Side-chain swaps in a minibinder against a thioesterase

The starting design is a 91-residue minibinder modelled against 4-hydroxybenzoyl-CoA thioesterase from a Planctomycetaceae bacterium.

Starting design: GGSAGIKMSEDQVLMFLENLRNMNAYIAEFLGEENQEIIKKVLKKFSKEELEQLAKVLELFIKLVDELGDEELKEAYEKLKKIVEEIIKEH

Target: MSSPFVYSQRVEFRDTDAAGVAHFSTFFIWMEEAEHAALRNIGTSVVAKRDGITMSWPRVAAKCDYKSPVRFEDLLEVHVSIEKLGTRSVTYHFVFYSGDRELAVGTITTVCCQLVDGKWTSADIPSDIRAKLESLVIAA

Backbone model:
């Protein structure tokens, strides 16, 4: 399956400034929520323990290209896919819609890390997790 | 960051820095030069111990982005780490 996951969110008053327009940083919160939801849907999570080893996915880069205002009461659809599935990293792709209008496009890059002897180091993505992530990868 | 000069509030900067310390945060696109004075203002509110923890997390992120080959992002994290270290010296 290679279609995007869709996360829906109503824009609430707390998400907006006095003009009723969403703060720039709110898009990053929505991307994180959408990422988590997509991972749950494919049967995994951003934090895991495997064979006694704790794994995590620190977010080393994020950007969002803001195209149109997002306002209180808008019903957002955040389409989540994977733009690049690397050996040790994943770059997620997010497209924000309200109806037919594209509102923003964002990316988040994460690195697969494990905790060994009190230190976090990068690690290869385990094959079972990679197999699950493949369902989110968009065709080139 | 980067284009349009998007400005963050003090609370937004604090939230991103706390999330960075918890290793589920991201920082580079939020911390453009237009936000640097606010970042310093927020960082000065942290304790020396908290700033030392943040510096250690930044060392990790520098290594991770270096492995990705992203020189621009690496430089951004190195700049933030220098700011943190300068403020530590002031404590």
């Amino acid at each position: 399956m290679s279609s995007p996951f869709v996360y829906s969110q109503r824009v609430e008053f707390r998400d907006t400034d006095a003009a009723g327009v969403a703060h720039f940083s709110t898009f990053f919160i929505w991307m994180e929520e959408a990422e988590h939801a997509a991972l749950r849907n494919i049967g995994t999570s951003v934090v895991a323990k495997r064979d006694g080893i704790t794994m995590s996915w620190p977010r080393v880069a994020a950007k969002c290209d803001y195209k149109s205002p997002v306002r209180f009461e808008d019903l957002l659809e955040v389409h989540v896919s994977i733009e690049k599935l690397g050996t040790r990293s994943v770059t997620y792709h997010f497209v924000f819609y309200s109806g037919d209008r594209e509102l923003a496009v964002g990316t988040i890059t994460t690195v697969c890390c494990q905790l060994v002897d009190g230190k976090w180091t990068s690690a290869d993505i385990p094959s079972d997790i990679r197999a699950k992530l493949e369902s989110l990868v968009i065709a080139a | 960051g980067g284009s349009a000069g998007i400005k963050m509030s003090e609370d937004q900067v604090l939230m991103f820095l706390e999330n960075l310390r918890n290793m589920n945060a991201y920082i580079a696109e939020f911390l453009g030069e237009e936000n640097q004075e606010i970042i310093k203002k927020v960082l000065k509110k942290f304790s020396k111990e908290e700033l030392e923890q943040l510096a250690k997390v930044l060392e990790l992120f520098i290594k991770l982005v270096d492995e990705l080959g992203d020189e621009e992002l690496k430089e951004a994290y190195e700049k933030l780490k220098k700011i943190v270290e300068e403020i530590i010296k002031e404590h």

Binder helix 3 lays Leu60, Phe61, Leu64 and Val65 across a largely hydrophobic target surface of Pro58, Val60, Val111, Cys113 and Trp120. A binder loop carrying Met23 and Tyr26 runs alongside, while helix 4 meets target Val60 and Ala61, and helix 1 reaches target Ser25. Every structure and outcome here is computed by a predictive model, not measured. Each round is compared with the incumbent, the best design so far.

1. In simulations of the complex, the I6L+F61Y+L73K variant binds less favorably than the incumbent. Binder Ile6 normally rests on target Phe24, Phe61 on target Pro58 and Val60, and Leu73 on target Ala61. The variant cannot be placed reliably. A hydroxyl or a charge may be costly to bury at these nonpolar contacts, but no single swap can be blamed.

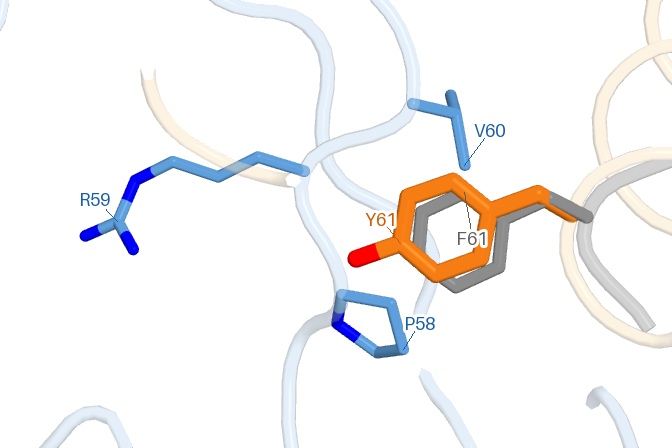
F61Y beside target Pro58, Arg59 and Val60, with the old side chain gray, the new one orange and target residues blue. In every panel, a dashed line is a polar contact in that particular model; the description keeps to bonds found in a majority of the models.

2. The short version for L60Y: likely much worse binding. Binder Leu60 lies against target Trp120, and with tyrosine no dependable arrangement emerges. Aromatic rings often pair well with tryptophan, but this site may lack room for a long, rigid side chain.

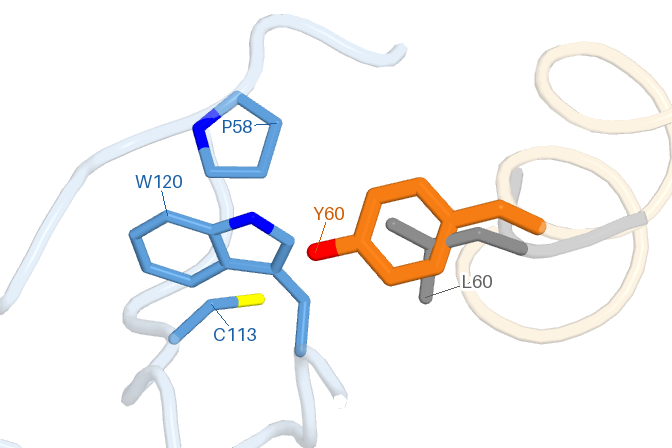
L60Y beside target Pro58, Cys113 and Trp120.

3. If the binder is given M23L, it is expected to bind the target worse. Binder Met23 also touches target Trp120, and the variant's position is uncertain. Leucine keeps the hydrophobic character, so the loss may reflect a need for methionine's reach and flexibility.

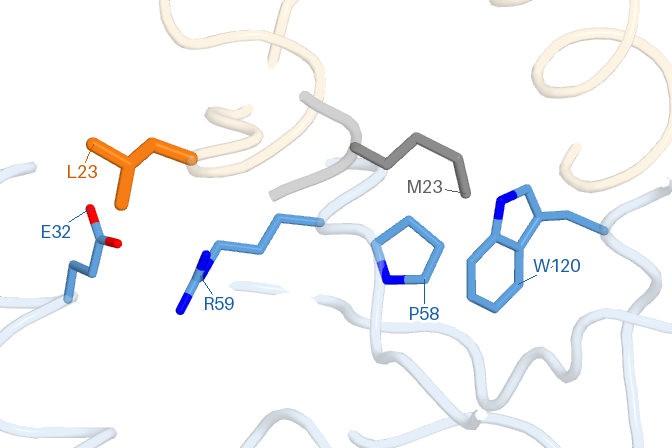
M23L, overlaid on the earlier pose, with target Glu32, Pro58, Arg59 and Trp120.

4. The binder with Y26L+L64N+E67M is predicted to underperform the incumbent by a wide margin. Binder Tyr26 normally contacts target Phe28, Arg59 and Ala62. Binder Leu64 nestles among target Val60, Val111, Cys113 and Ser122, and binder Glu67 hydrogen-bonds to that serine. The new contacts cannot be trusted, but lost hydrogen bonds and a polar amide in an oily pocket are both plausible costs.

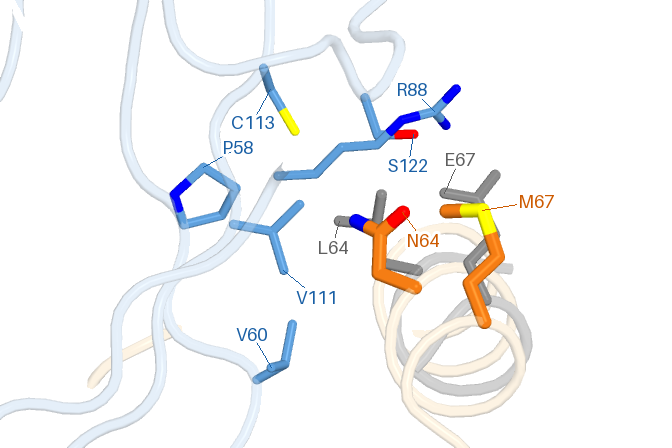
L64N+E67M near target Val60, Arg88, Val111, Cys113 and Ser122.

5. The computed verdict on L68Q is that it makes binding much worse. Binder Leu68 only grazes target Val60, Ser89, Thr109 and Val111, yet glutamine leaves the complex poorly defined. Such light contacts hardly explain so large a loss. Perhaps the leucine shields the hydrophobic patch or supports the binder's own fold.

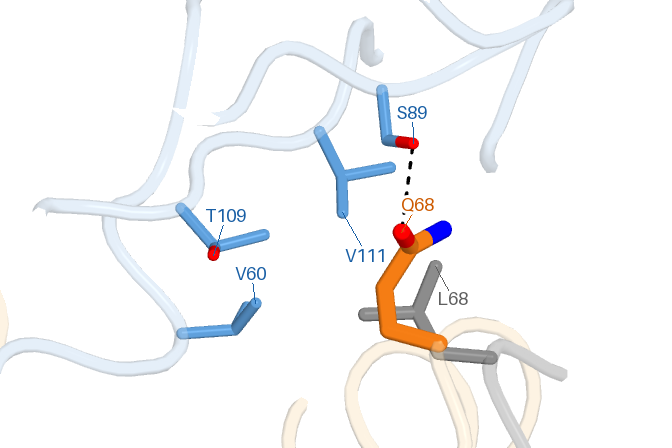
L68Q beside target Val60, Ser89, Thr109 and Val111.

6. In the modelled complex, N24Q+A25Q+E67Y binds far less favorably than the incumbent. Binder Asn24 and Ala25 originally brush target Arg59, while binder Glu67 bonds to target Ser122. All the replacements are larger, so crowding is possible, but the variant gives no reliable structure in which to check.

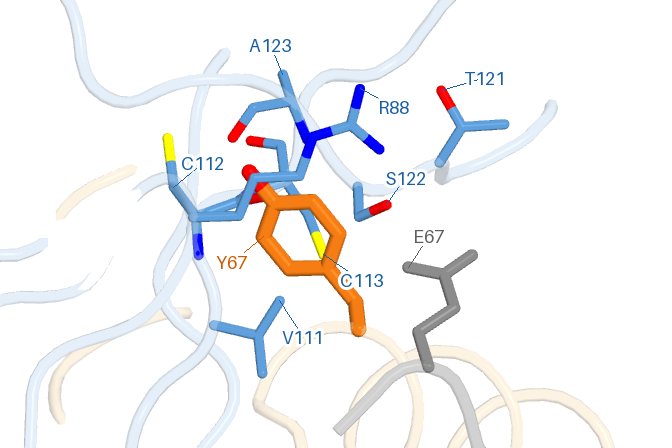
E67Y, overlaid on the earlier pose, near target Arg88, Val111, Cys113 and Ser122.

7. For L73V, the forecast in brief is much worse binding. Binder Leu73 covers target Ala61, and the valine variant finds no convincing placement. Alanine projects very little from its strand, so a shorter partner may fail to reach it. Valine also branches close to the backbone, which suits helices less well.

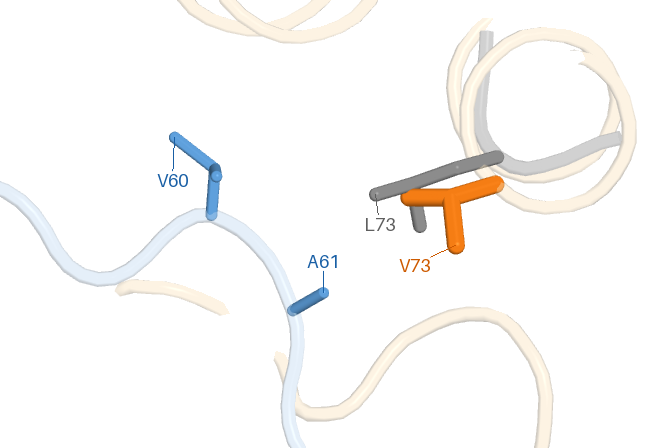
L73V beside target Val60 and Ala61.

8. Given Y77F, the binder is expected to bind far worse. Binder Tyr77 hydrogen-bonds to the backbone of target Val60, and phenylalanine keeps the ring while removing only the hydroxyl. Although the variant's geometry is uncertain, so small a change points to that bond as an important anchor.

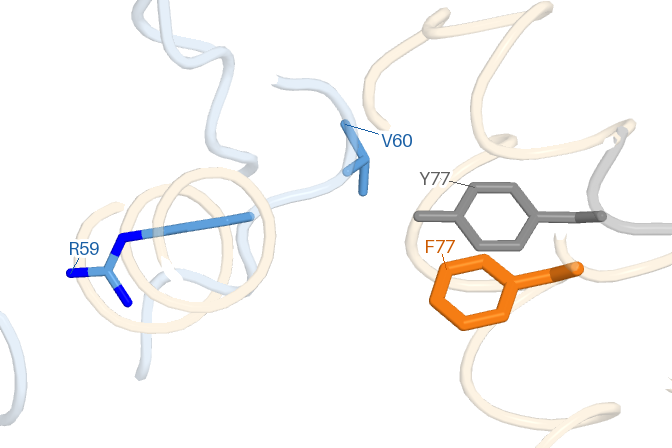
Y77F, overlaid on the earlier pose, with target Arg59 and Val60.

9. The binder with L60F+E67K+Y77W falls far short of the incumbent in predicted binding. The swaps replace the partners of target Trp120, Ser122 and Val60, respectively, and no trustworthy complex results. Tryptophan lacks the hydroxyl implicated in round 8, phenylalanine adds bulk, and lysine reverses a charge near target Arg88. Any of these could contribute.

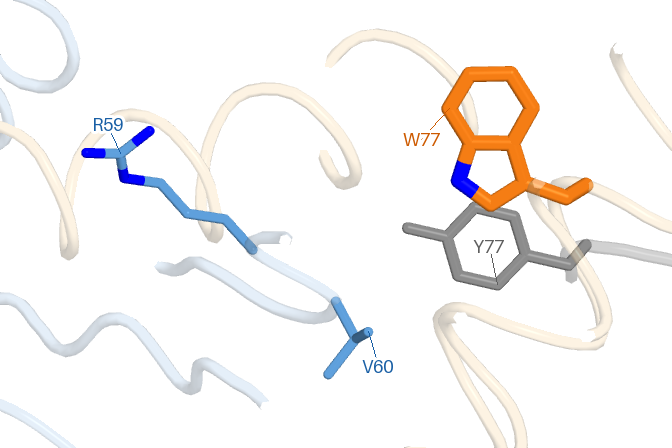
Y77W, overlaid on the earlier pose, with target Arg59 and Val60.

10. The computed verdict on E67Y alone is much weaker binding, so the starting design remains the incumbent. This swap needs no help from its companions in round 6 to leave the binder without a clear placement. The carboxylate of binder Glu67, bonded to target Ser122, probably suits this polar spot better than a bulky neutral ring.

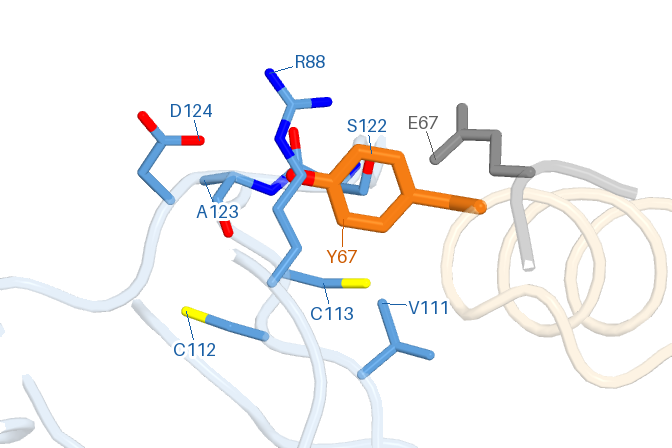
E67Y, overlaid on the earlier pose, near target Arg88, Cys113, Ser122 and Asp124.

11. In simulations, the Q12R variant binds far more favorably, and it becomes the incumbent. Binder Gln12 simply leans on target Ser25, whereas Arg12 hydrogen-bonds to target His23 and Ser25 and lies against the histidine. Elsewhere, binder Met23 and Ala25 gain backbone-to-backbone hydrogen bonds with target Arg59, and Ala25 meets target Val60, while binder Phe30 leaves target Phe28. Arginine's length and hydrogen-bond donors may secure helix 1 in a way that helps the loop settle.

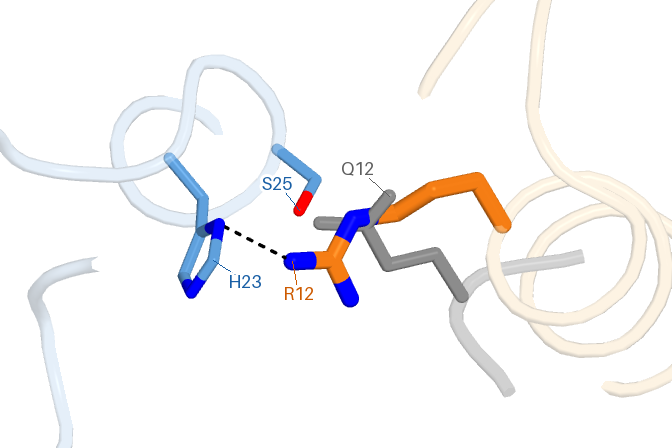
Q12R beside target His23 and Ser25.

12. The short version for I27Q: better predicted binding, and the swap joins Q12R in the incumbent. Binder Ile27 sits against target Phe24 and Phe28. Glutamine keeps both contacts and adds target Ser25. Its methylene groups may satisfy the rings while its amide suits the serine's more polar surroundings, though no new hydrogen bond appears.

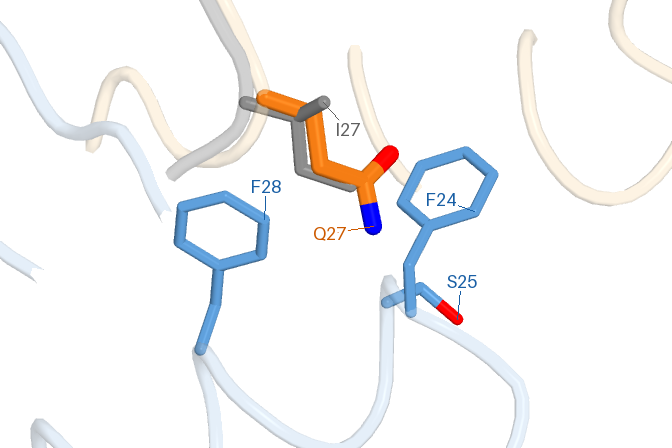
I27Q beside target Phe24, Ser25 and Phe28.

13. If the binder receives M15L+A25Q+L73M, it is expected to bind worse, and the swaps are dropped. Binder Leu15 loses methionine's faint touch on target Ser25, and Met73 only skims target Val60 and Ala61. Binder Gln25 preserves alanine's contacts with target Arg59 and Val60. Meanwhile, binder Tyr26 trades packing on target Glu32 and Arg59 for target Ile29, and binder Arg12 regains a bond to target Ser25. Looser packing may outweigh that gain.

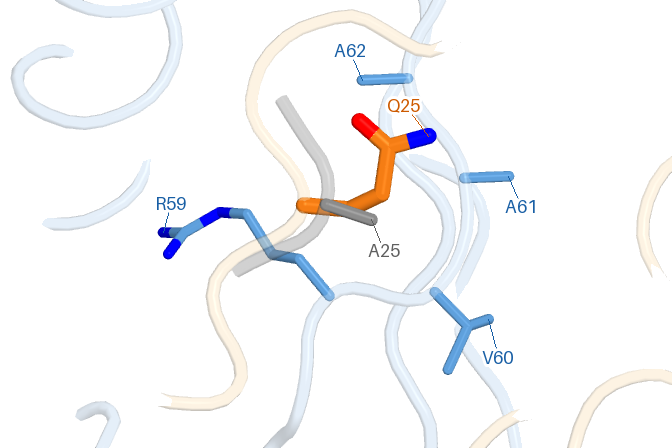
A25Q beside target Arg59, Val60, Ala61 and Ala62.

14. The binder with R12A+E67K+L73I is predicted to trail the incumbent badly. Its placement is unresolved, but earlier rounds make each swap suspect. Alanine removes the helpful binder Arg12, although that residue now only brushes target His23 and Ser25. Lysine replaces the glutamate bonded to target Ser122, and isoleucine reshapes the side chain facing target Ala61.

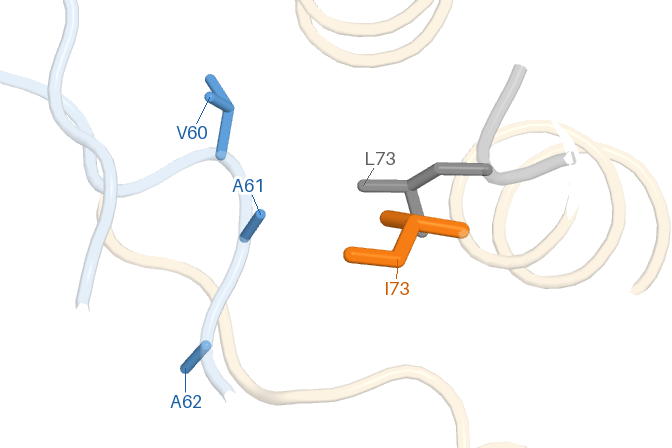
L73I beside target Val60, Ala61 and Ala62.

15. By the model's assessment, M15Q+A25D+L64I makes binding much worse. In the incumbent, binder Met15 grazes target Ser25, Ala25 lies on target Val60, and Leu64 fills the hollow around target Val60, Val111 and Cys113. No credible new arrangement appears. A charge beside the valine or a poorer fit in the hollow could be responsible, but the effects cannot be separated.

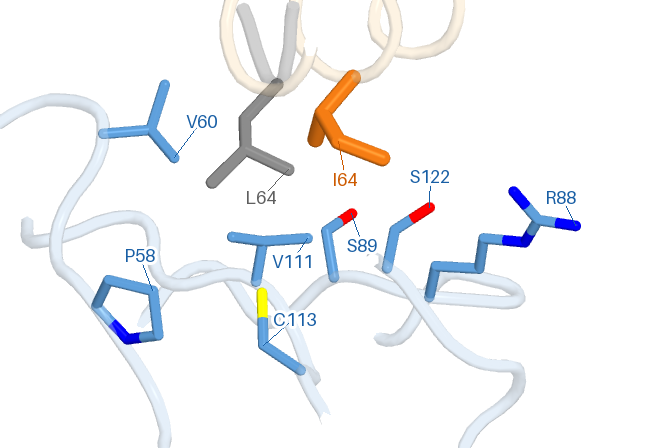
L64I among target Pro58, Val60, Val111, Cys113 and Ser122.

16. In the simulated complex, Y26Q+F30L+L64I binds far less favorably than the incumbent. Binder Tyr26 lies against target Phe28 and hydrogen-bonds to target Glu32 and Arg59, whereas Gln26 holds no lasting contact. Binder Ile64 keeps target Val60 and Val111 but loses Pro58, Cys113 and Ser122. Neither residue at binder position 30 steadily engages the target. The binder also shifts, breaking the bonds from its Asn24 to target Arg59 and its Glu67 to target Ser122. The changes at 26 and 64 are the likeliest causes.

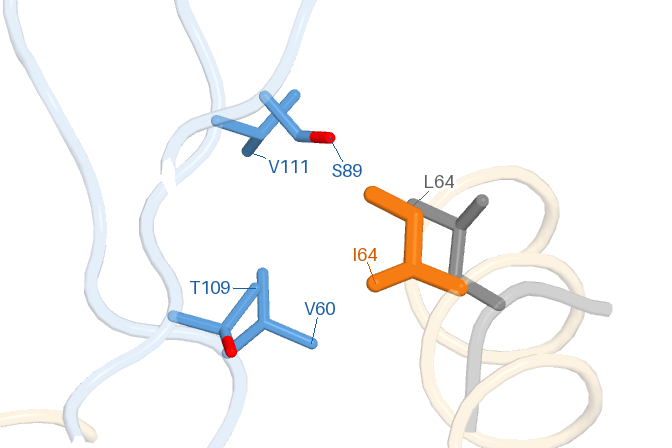
L64I, with the old binder overlaid on the new pose, near target Val60, Ser89, Thr109 and Val111.

17. For I62V, the forecast in brief is about the same binding, and the incumbent stays. Neither side chain at binder position 62 makes persistent contact with the target, which probably explains the tolerance. A hydrogen bond from binder Arg12 to target Ser25 appears without evident benefit.

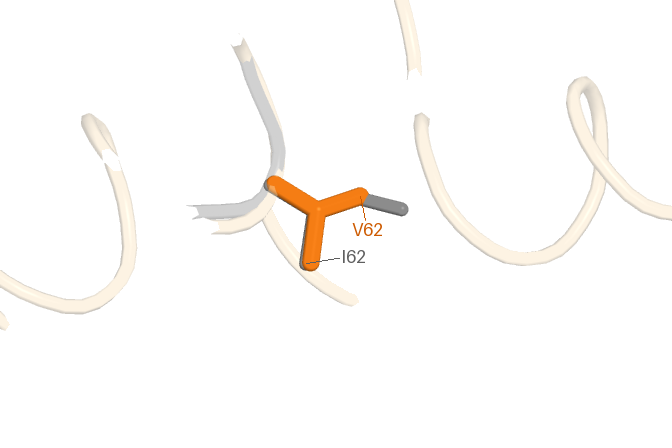
I62V, with no target residue near enough to draw.

18. If the binder is given S9N+A28V+L68I, it is expected to bind better, and all three swaps are kept. Binder Ala28 scarcely reaches target Ala62, but Val28 forms a backbone-to-backbone hydrogen bond with it and presses on target Ala61 and Lys63. Binder Gln27 also gains a backbone bond to target Ala62, while binder Met15 and Glu29 settle against target Ser25 and Lys63, respectively. Binder position 9 still has no steady contact, and Ile68 keeps leucine's light ones. Valine's preference for extended backbones may help the loop pair with the target strand, although A28V is not tested alone.

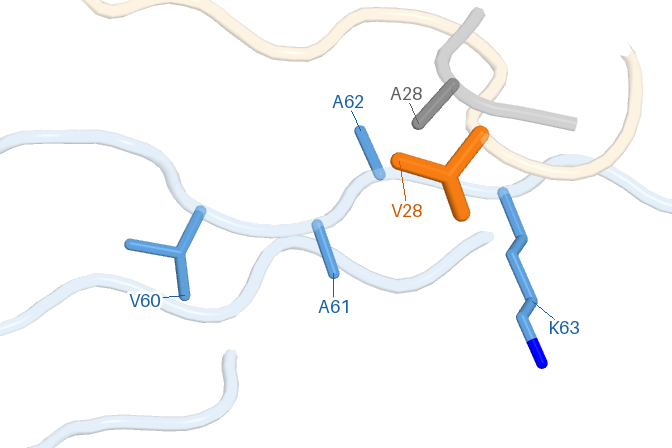
A28V beside target Val60, Ala61, Ala62 and Lys63.

The best design overall carries S9N+Q12R+I27Q+A28V+L68I. It is predicted to bind far better than the start, and its interface is modelled with confidence.

Final design: GGSAGIKMNEDRVLMFLENLRNMNAYQVEFLGEENQEIIKKVLKKFSKEELEQLAKVLELFIKLVDEIGDEELKEAYEKLKKIVEEIIKEH

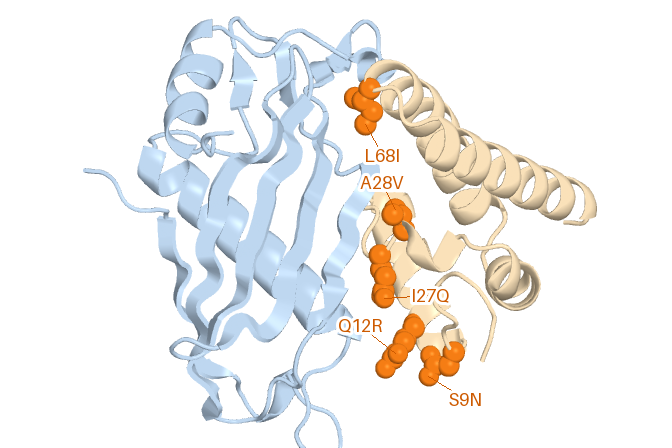
The final complex, with the target pale blue, the binder pale orange and side chains that differ from the start as orange spheres.

The predictions favor a binder whose loop pairs its backbone with target Arg59 and Ala62, here through binder positions 23, 25, 27 and 28. Along that loop they favor flexible methionine at 23 against target Trp120, and glutamine at 27 against target Phe24 and Phe28. Tyrosine at 26, offering both a ring and a hydroxyl, and valine at 28 are supported by their contacts, though only through combined swaps. Arginine at binder position 12 gives the largest predicted gain, even though its partners vary among target His23, Phe24 and Ser25.

On the binder's later helices, the predictions favor closely fitted hydrophobic side chains: Leu60 against target Trp120, Phe61, Leu64 and Val65 around target Val60, leucine or isoleucine at 68, and leucine at 73. Polar anchors complete the patch, with binder Tyr77 bonding to the backbone of target Val60, and binder Glu67 bonding to target Ser122 and forming a salt bridge with target Arg88. The clearest changes to avoid are tyrosine at binder position 60 or 67, leucine at 23, polar glutamine at 68, the shorter valine at 73, and loss of the hydroxyl at 77.